Designing a minibinder against a Streptomyces HK97 gp10 family phage protein

The target is an HK97 gp10 family phage protein from Streptomyces, possibly a single domain of it. Its site combines a largely hydrophobic surface, formed by several helices, with an exposed strand edge. All structures and binding outcomes here come from computation, and none has been measured.

Target sequence: MTPDEFASRLEKAAARVPKAMKSTTKHEGQLLRALIQANASGAPGPNVVTGAYLASWQVVSTGDVTTVGTEAPQGRRLEFGFVGTDSLGRTYDQHPRPHVGLAVGDFQKRFGFNIKRAVGEAMS

Starting binder, 67 residues: GFFGVRIDQKRMEKYALAYLVALATGNFSPPFEEFIDPDGDSYARLYVTDTPPPEELREALKAVRAQ

The binder's first strand pairs with the target backbone at Thr66, Val68 and Thr70. Its first helix runs across target Met21, Val17 and Val119, and its second meets the target's N-terminal helix around Ala7. Each mutant is built on the best design so far, called the parent, and all mutations are in the binder.

After Leu20→Ile + Arg65→Leu, predicted affinity for the target is much lower. In the binder's second helix, Arg65 forms salt bridges with target Asp4 and Glu11 and a hydrogen bond to Ser8. Leucine can do neither and finds no lasting contact. In the first helix, Ile20 keeps target Ala13, Ala14 and Val119 but loses Leu10. Either loss could contribute.

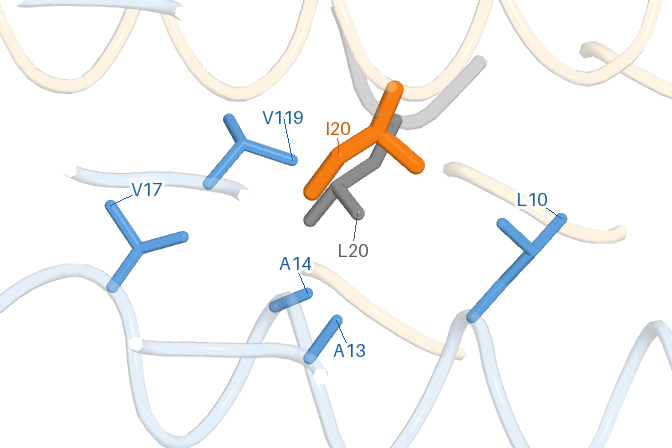
Leu20→Ile, with the old side chain in gray, the new in orange, and target Leu10, Ala13, Ala14 and Val119 in blue. In every panel, a dashed line is a polar contact in that particular model; the text goes by what most predictions agree on, which may be fewer bonds.

The Leu23→Ile + Leu57→Gln mutant is predicted to bind less strongly than the parent. Leu23, in the first helix, rests on target Leu10, which isoleucine only grazes. Position 57, in the second helix, is marginal with either residue. The binder also shifts on the target, so the cost is hard to assign to one side chain.

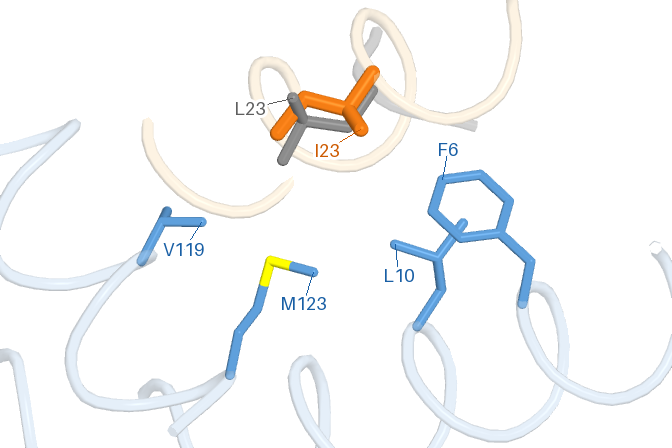
Leu23→Ile beside target Phe6, Leu10, Val119 and Met123.

Lys10→Asp + Leu61→Gln: a much worse binder in the model. Leu61, in the second helix, lies against target Ala7, Leu10 and Glu11, whereas the polar glutamine has no stable partner, and binder Val64 loses its packing too. Asp10, in the first helix, hardly reaches target Asp64, which the lysine contacts. Lost hydrophobic burial and an acid near an acid are both plausible causes.

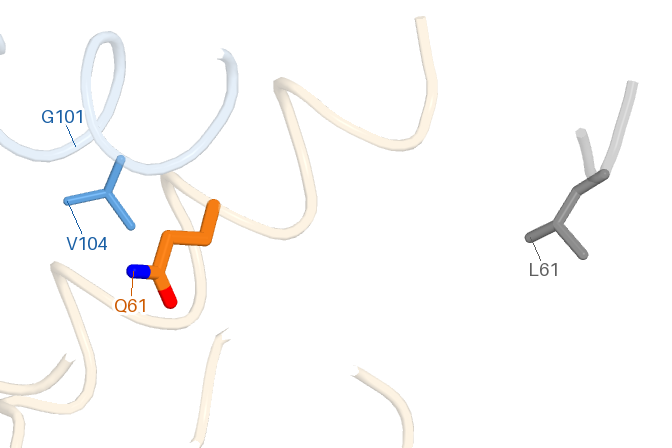
Leu61→Gln, with the old binder laid onto the new pose, near target Gly101 and Val104.

After Phe2→Val + Met12→Ala + Glu34→Pro + Ile36→Phe, computed affinity is higher, and this mutant becomes the parent. In the second strand, Phe36 packs against target Val104, Phe107 and Gln108, where isoleucine has no steady contact, and its backbone hydrogen-bonds to Gln108. Loop residue 34 trades target Gln108 for Phe111 and Gly112. Binder Glu33 gains a salt bridge to target Lys116, and binder Tyr43 reaches Glu79.

The other two mutations shed contacts. Val2, in the N-terminal loop, retains only target Gly69, and Ala12, in the first helix, only Met21. New coverage of the helix bearing target Phe107 probably outweighs those losses, though no single mutation can take the credit.

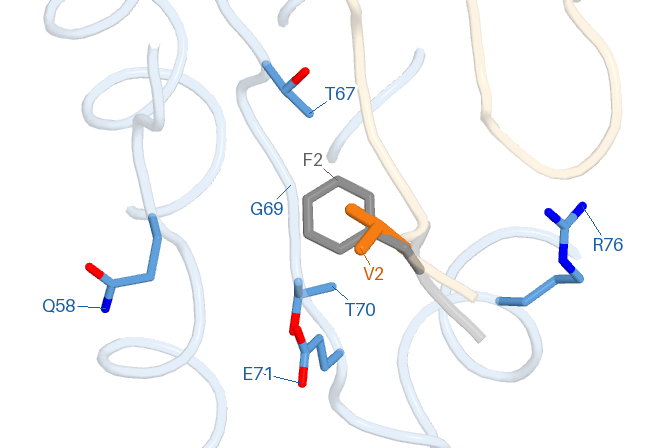
Phe2→Val beside target Thr67, Gly69, Thr70, Glu71 and Arg76.

The Ala44→Leu + Val64→Leu mutant is expected to bind more strongly than the parent, and replaces it. Leu44, in the third strand, reaches target Val104, which alanine does not, while binder Tyr43 gives up that contact. Leu64, in the second helix, keeps target Pro3 and Ala7 and adds Phe6. Both longer side chains appear to fill space beside hydrophobic surface, and their shares cannot be separated.

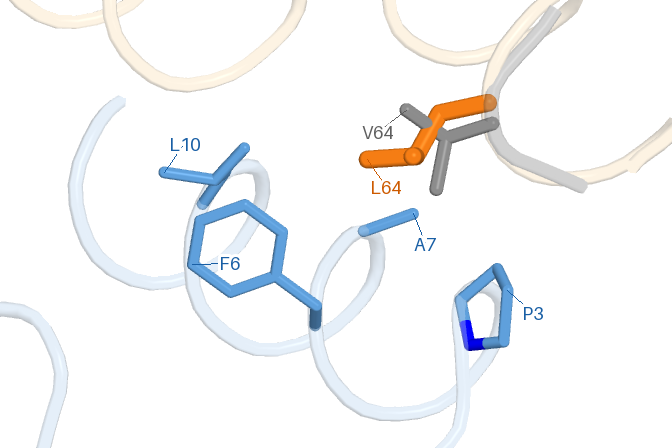
Val64→Leu beside target Pro3, Phe6, Ala7 and Leu10.

Gln9→Lys + Lys10→Tyr + Ala12→Trp + Gln67→Trp: a far weaker predicted binder. At the start of the first helix, Lys9 loses glutamine's hydrogen bond to the backbone of target Pro18. Tyr10 only brushes target Asp64, and the terminal Trp67 only brushes Pro3. Trp12 adds target Phe111 and Ile115, but binder Ile7 loses Phe111 and the Glu33 salt bridge disappears. The large ring may displace more than it supplies.

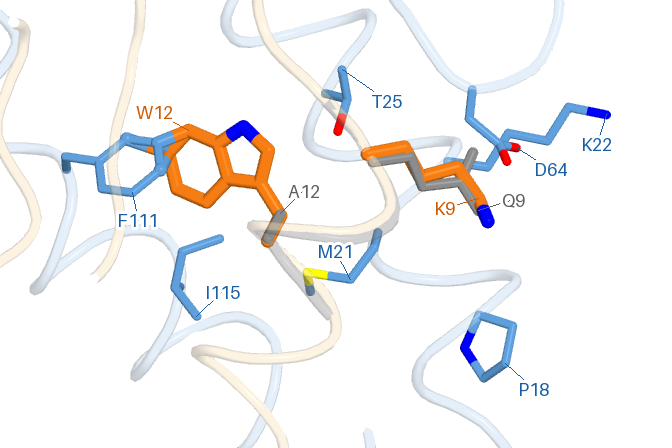
Gln9→Lys and Ala12→Trp among target Pro18, Met21, Asp64, Phe111 and Ile115.

After Ile7→Leu + Ser42→Gly, modelled affinity is lower. Residue 7, in the first strand, keeps its backbone pairing with target Thr66, but its side chain moves from Thr25 and Phe111 to Glu28 and Phe107. Ser42, in the third strand, has only a glancing contact with target Arg76 to lose. Its neighbor Tyr43, however, comes off target Glu79, Phe80 and Val100, perhaps because glycine loosens the strand.

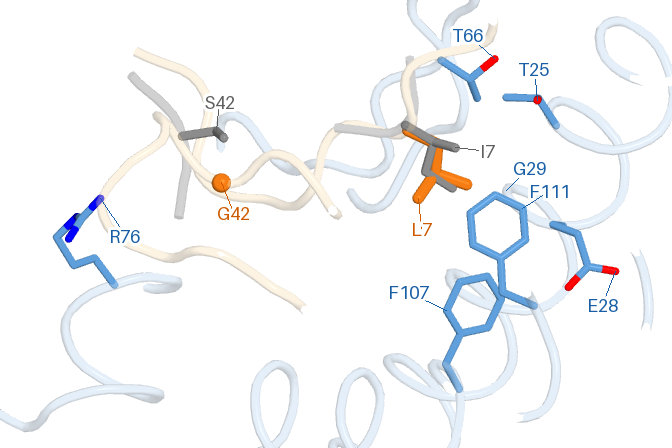
Ile7→Leu and Ser42→Gly with target Thr25, Glu28, Arg76, Phe107 and Phe111.

In the model, Tyr15→Glu + Leu20→Tyr + Leu44→Tyr + Leu46→Gln binds far less strongly than the parent. In the first helix, Glu15 abandons the tyrosine's packing on target Gly112, Ile115 and Lys116, and Tyr20 leaves Ala13 and Ala14 while gaining Met123. In the third strand, Tyr44 exchanges target Val104 for Val100, and Gln46 sets a polar group against Phe111. The pose moves, pulling binder Ala12 and Ala16 off target Met21, which suggests that the helix no longer seats as before.

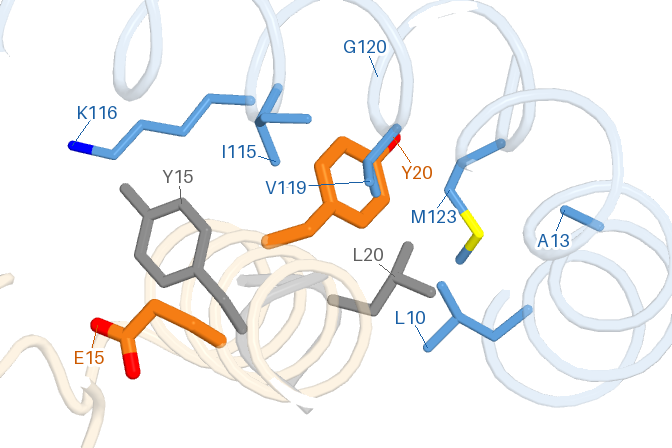
Leu20→Tyr and Tyr15→Glu with target Leu10, Ala13, Ile115, Lys116 and Met123.

Ile7→Leu + Gln9→Thr: a worse binder, by prediction. Leu7 keeps target Thr25 this time, but again exchanges Phe111 for Glu28 and Phe107. Thr9 forms new hydrogen bonds to target Thr25 and the Asp64 backbone, while losing the one to Pro18. Added hydrogen bonds are no guarantee of a better fit.

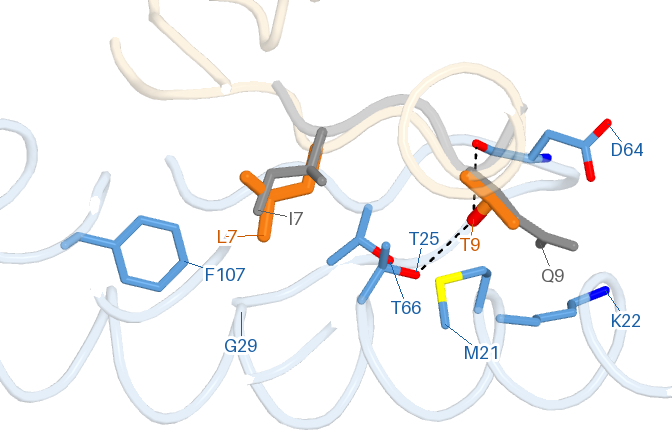
Ile7→Leu and Gln9→Thr with target Met21, Lys22, Thr25, Asp64 and Phe107.

After Gln9→Thr + Phe35→Glu, predicted affinity is lower. Thr9 makes the same exchange of hydrogen bonds. Phe35, in the second strand, only skims target Gln108, and glutamate makes no consistent contact. Little changes directly at position 35, so suspicion falls on threonine, although an effect on the binder's own fold is possible.

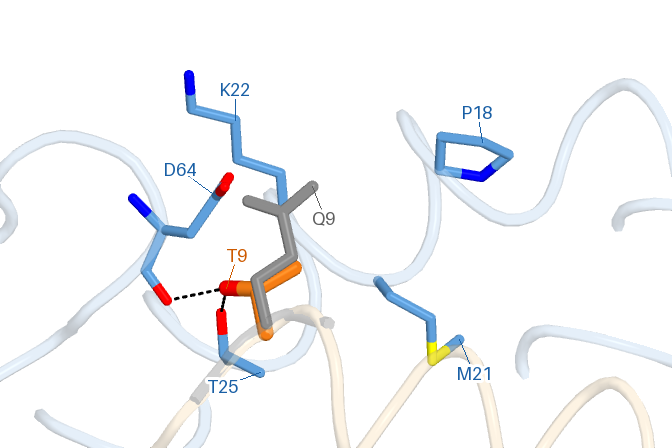
Gln9→Thr among target Pro18, Met21, Lys22, Thr25 and Asp64.

The Gln9→Thr + Ser42→Gly mutant is computed to bind less strongly than the parent. Thr9 again lacks the bond to target Pro18. Binder Val2 leaves target Gly69, and Tyr43 leaves Glu79 and Phe80, as in the earlier mutant with Gly42.

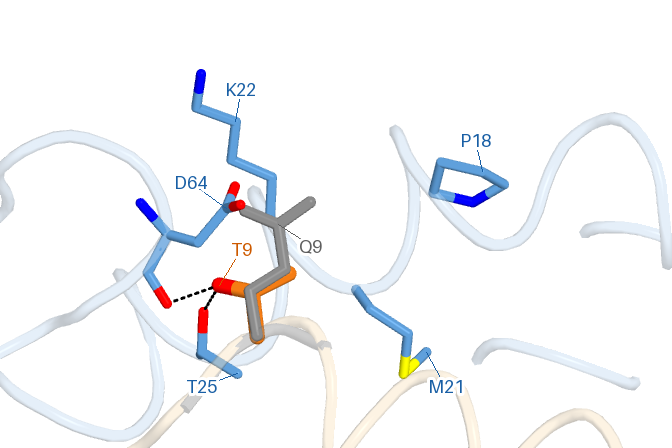
Gln9→Thr with target Pro18, Thr25 and Asp64.

Gln9→Thr + Ser29→Asp: a weaker binder in the model. Loop position 29 has no regular contact with the target as either residue, making this the cleanest view of Thr9 yet. Its shorter side chain apparently cannot replace glutamine's reach to target Pro18. Binder Glu33 also loses its salt bridge, so an indirect effect of Asp29 remains possible.

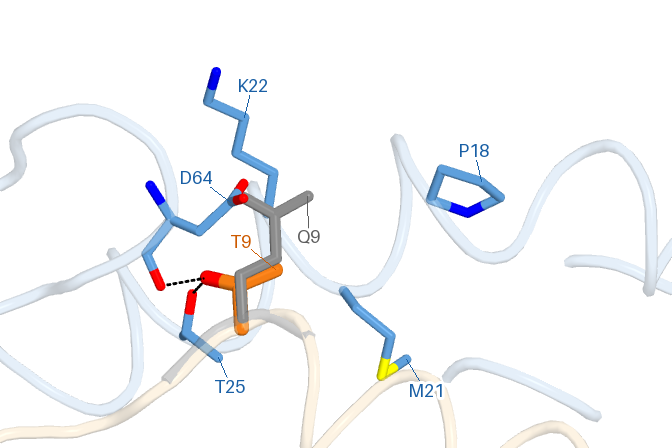
Gln9→Thr near target Pro18, Met21 and Thr25.

After Val5→Tyr + Tyr19→Gln + Phe36→Leu + Leu46→Phe, expected affinity is lower. Leu36 just touches target Val104, losing the aromatic ring's broad packing and the backbone bond to Gln108. Phe46 loses target Phe111. Tyr5 stays paired in the first strand but swings from target Leu32 to Val100 and Val104, while Gln19, in the first helix, keeps Lys116 and Val119. The thinner cover over target Phe107 and Phe111 is a likely cause.

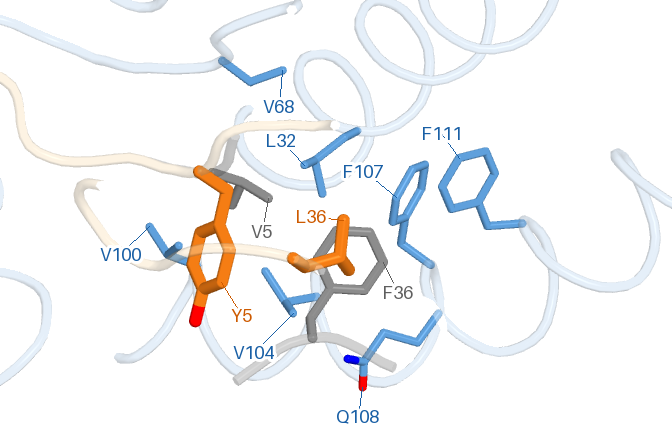
Val5→Tyr and Phe36→Leu with target Leu32, Val100, Val104, Phe107 and Phe111.

The Lys10→Tyr + Tyr15→Arg + Ala24→Val + Phe35→Tyr mutant is predicted to bind much less strongly than the parent. Arg15 keeps only target Ile115 and brings a positive charge to a position beside Lys116. Since glutamate also loses packing here, the ring may matter more than charge. Tyr10 slips away from target Asp64. Positions 24 and 35 remain peripheral, but binder Leu20 and Leu23, close to Val24 in the first helix, both lose target Leu10.

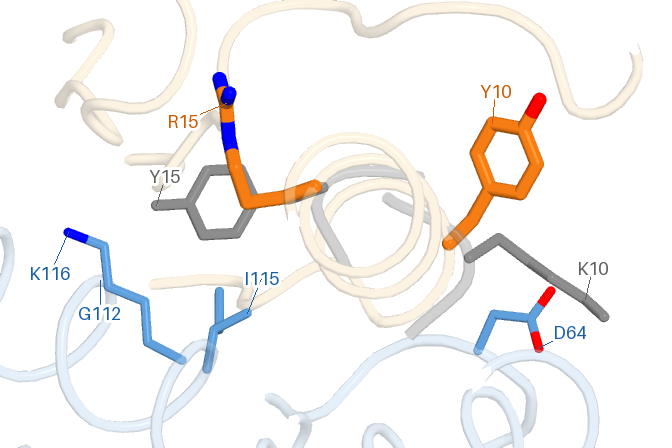
Tyr15→Arg and Lys10→Tyr with target Asp64, Gly112, Ile115 and Lys116.

Ile7→Leu + Asp8→Pro: a much poorer predicted binder. Leu7 loses target Thr25 and Phe111 and lies on Thr66 and Phe107. Residue 8 hardly contacts the target, but proline restricts the backbone just where the first strand enters the helix. That may explain why losses spread: binder Pro34 and Phe36 both leave target Phe111, and the Phe36 bond to Gln108 breaks.

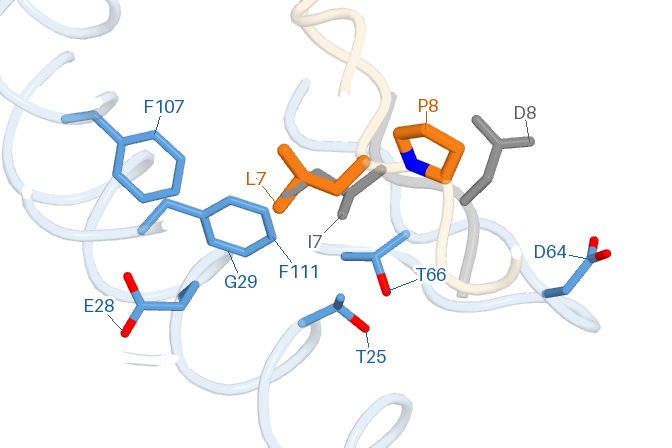
Ile7→Leu and Asp8→Pro with target Thr25, Asp64, Thr66, Phe107 and Phe111.

After Ile7→Leu + Phe35→Glu, computed affinity is lower. Position 35 stays at the fringe of target Gln108, while Leu7 once more moves to Glu28 and Phe107, and binder Tyr43 loses Glu79 and Phe80. Every Leu7 mutant so far gives up target Phe111, suggesting that isoleucine's branching fits better, although leucine is never tested alone.

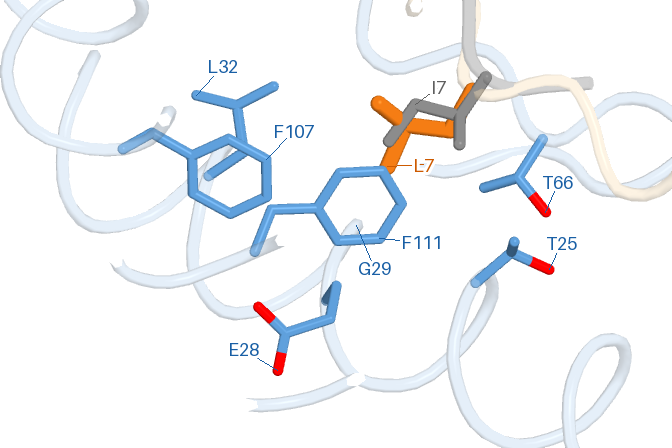
Ile7→Leu among target Thr25, Glu28, Phe107 and Phe111.

The Gln9→Tyr + Arg65→Lys mutant is modelled as binding far less strongly than the parent. Tyr9 gains target Thr25 and a hydrogen bond to Asp64 but, like lysine and threonine, loses Pro18. Binder Asp8 also ends up near the like-charged target Asp64. Lys65 keeps the salt bridge to target Glu11 but loses Asp4 and Ser8. Charge alone does not seem to replace arginine's broad, hydrogen-bonding tip.

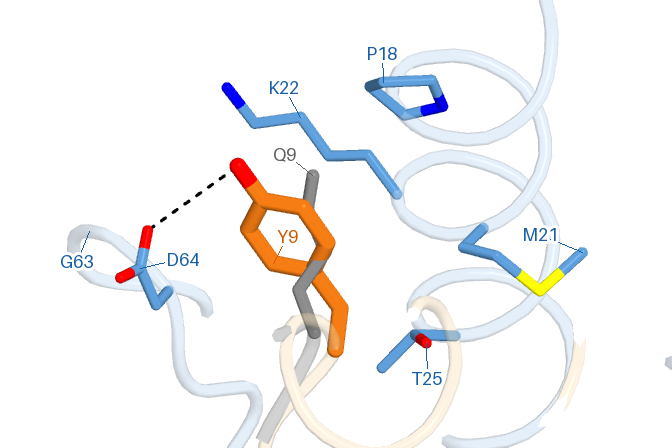
Gln9→Tyr among target Pro18, Met21, Lys22, Thr25 and Asp64.

The best design overall carries Phe2→Val + Met12→Ala + Glu34→Pro + Ile36→Phe + Ala44→Leu + Val64→Leu. It is predicted to bind far better than the starting design, with a confidently modelled interface.

Final binder: GVFGVRIDQKRAEKYALAYLVALATGNFSPPFEPFFDPDGDSYLRLYVTDTPPPEELREALKALRAQ

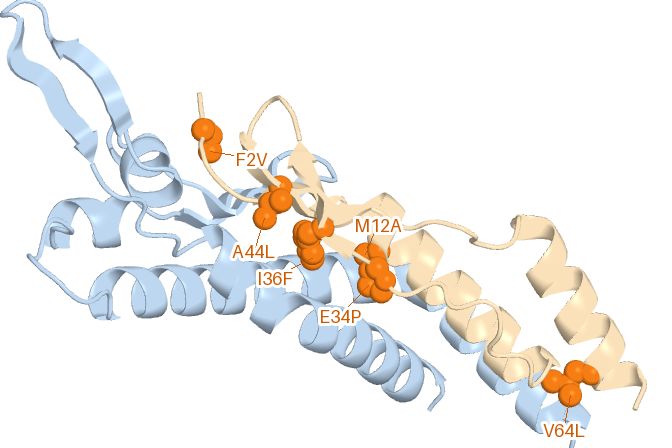
The final complex, with the target in pale blue, the binder in pale orange and side chains that differ from the start as orange spheres.

The predictions favor a binder that pairs with the target's strand edge and covers the hydrophobic surface around it, though every preference is inferred from combined mutations. Along the strand, binder Phe3 sits among target Trp57, Arg76 and Phe80, Val5 meets Leu32, and Ile7 reaches Thr25 and Phe111. The target helix from Val104 to Lys116 suits aromatic rings at binder positions 15 and 36, supported by Pro34, Leu44 and Leu46. Its N-terminal helix suits leucines at binder positions 20, 23, 61 and 64.

The favored polar side chains are specific: binder Gln9 for the target Pro18 backbone, Lys10 beside Asp64, Glu33 for Lys116, and Arg65 for Asp4, Ser8 and Glu11. The predictions argue against polar or charged replacements at binder positions 15 and 61, tryptophan at 12, proline at 8 and glycine at 42. Even swaps that look conservative, such as leucine for Ile7, isoleucine for Leu20 or Leu23, and lysine for Arg65, appear only in mutants with weaker predicted binding.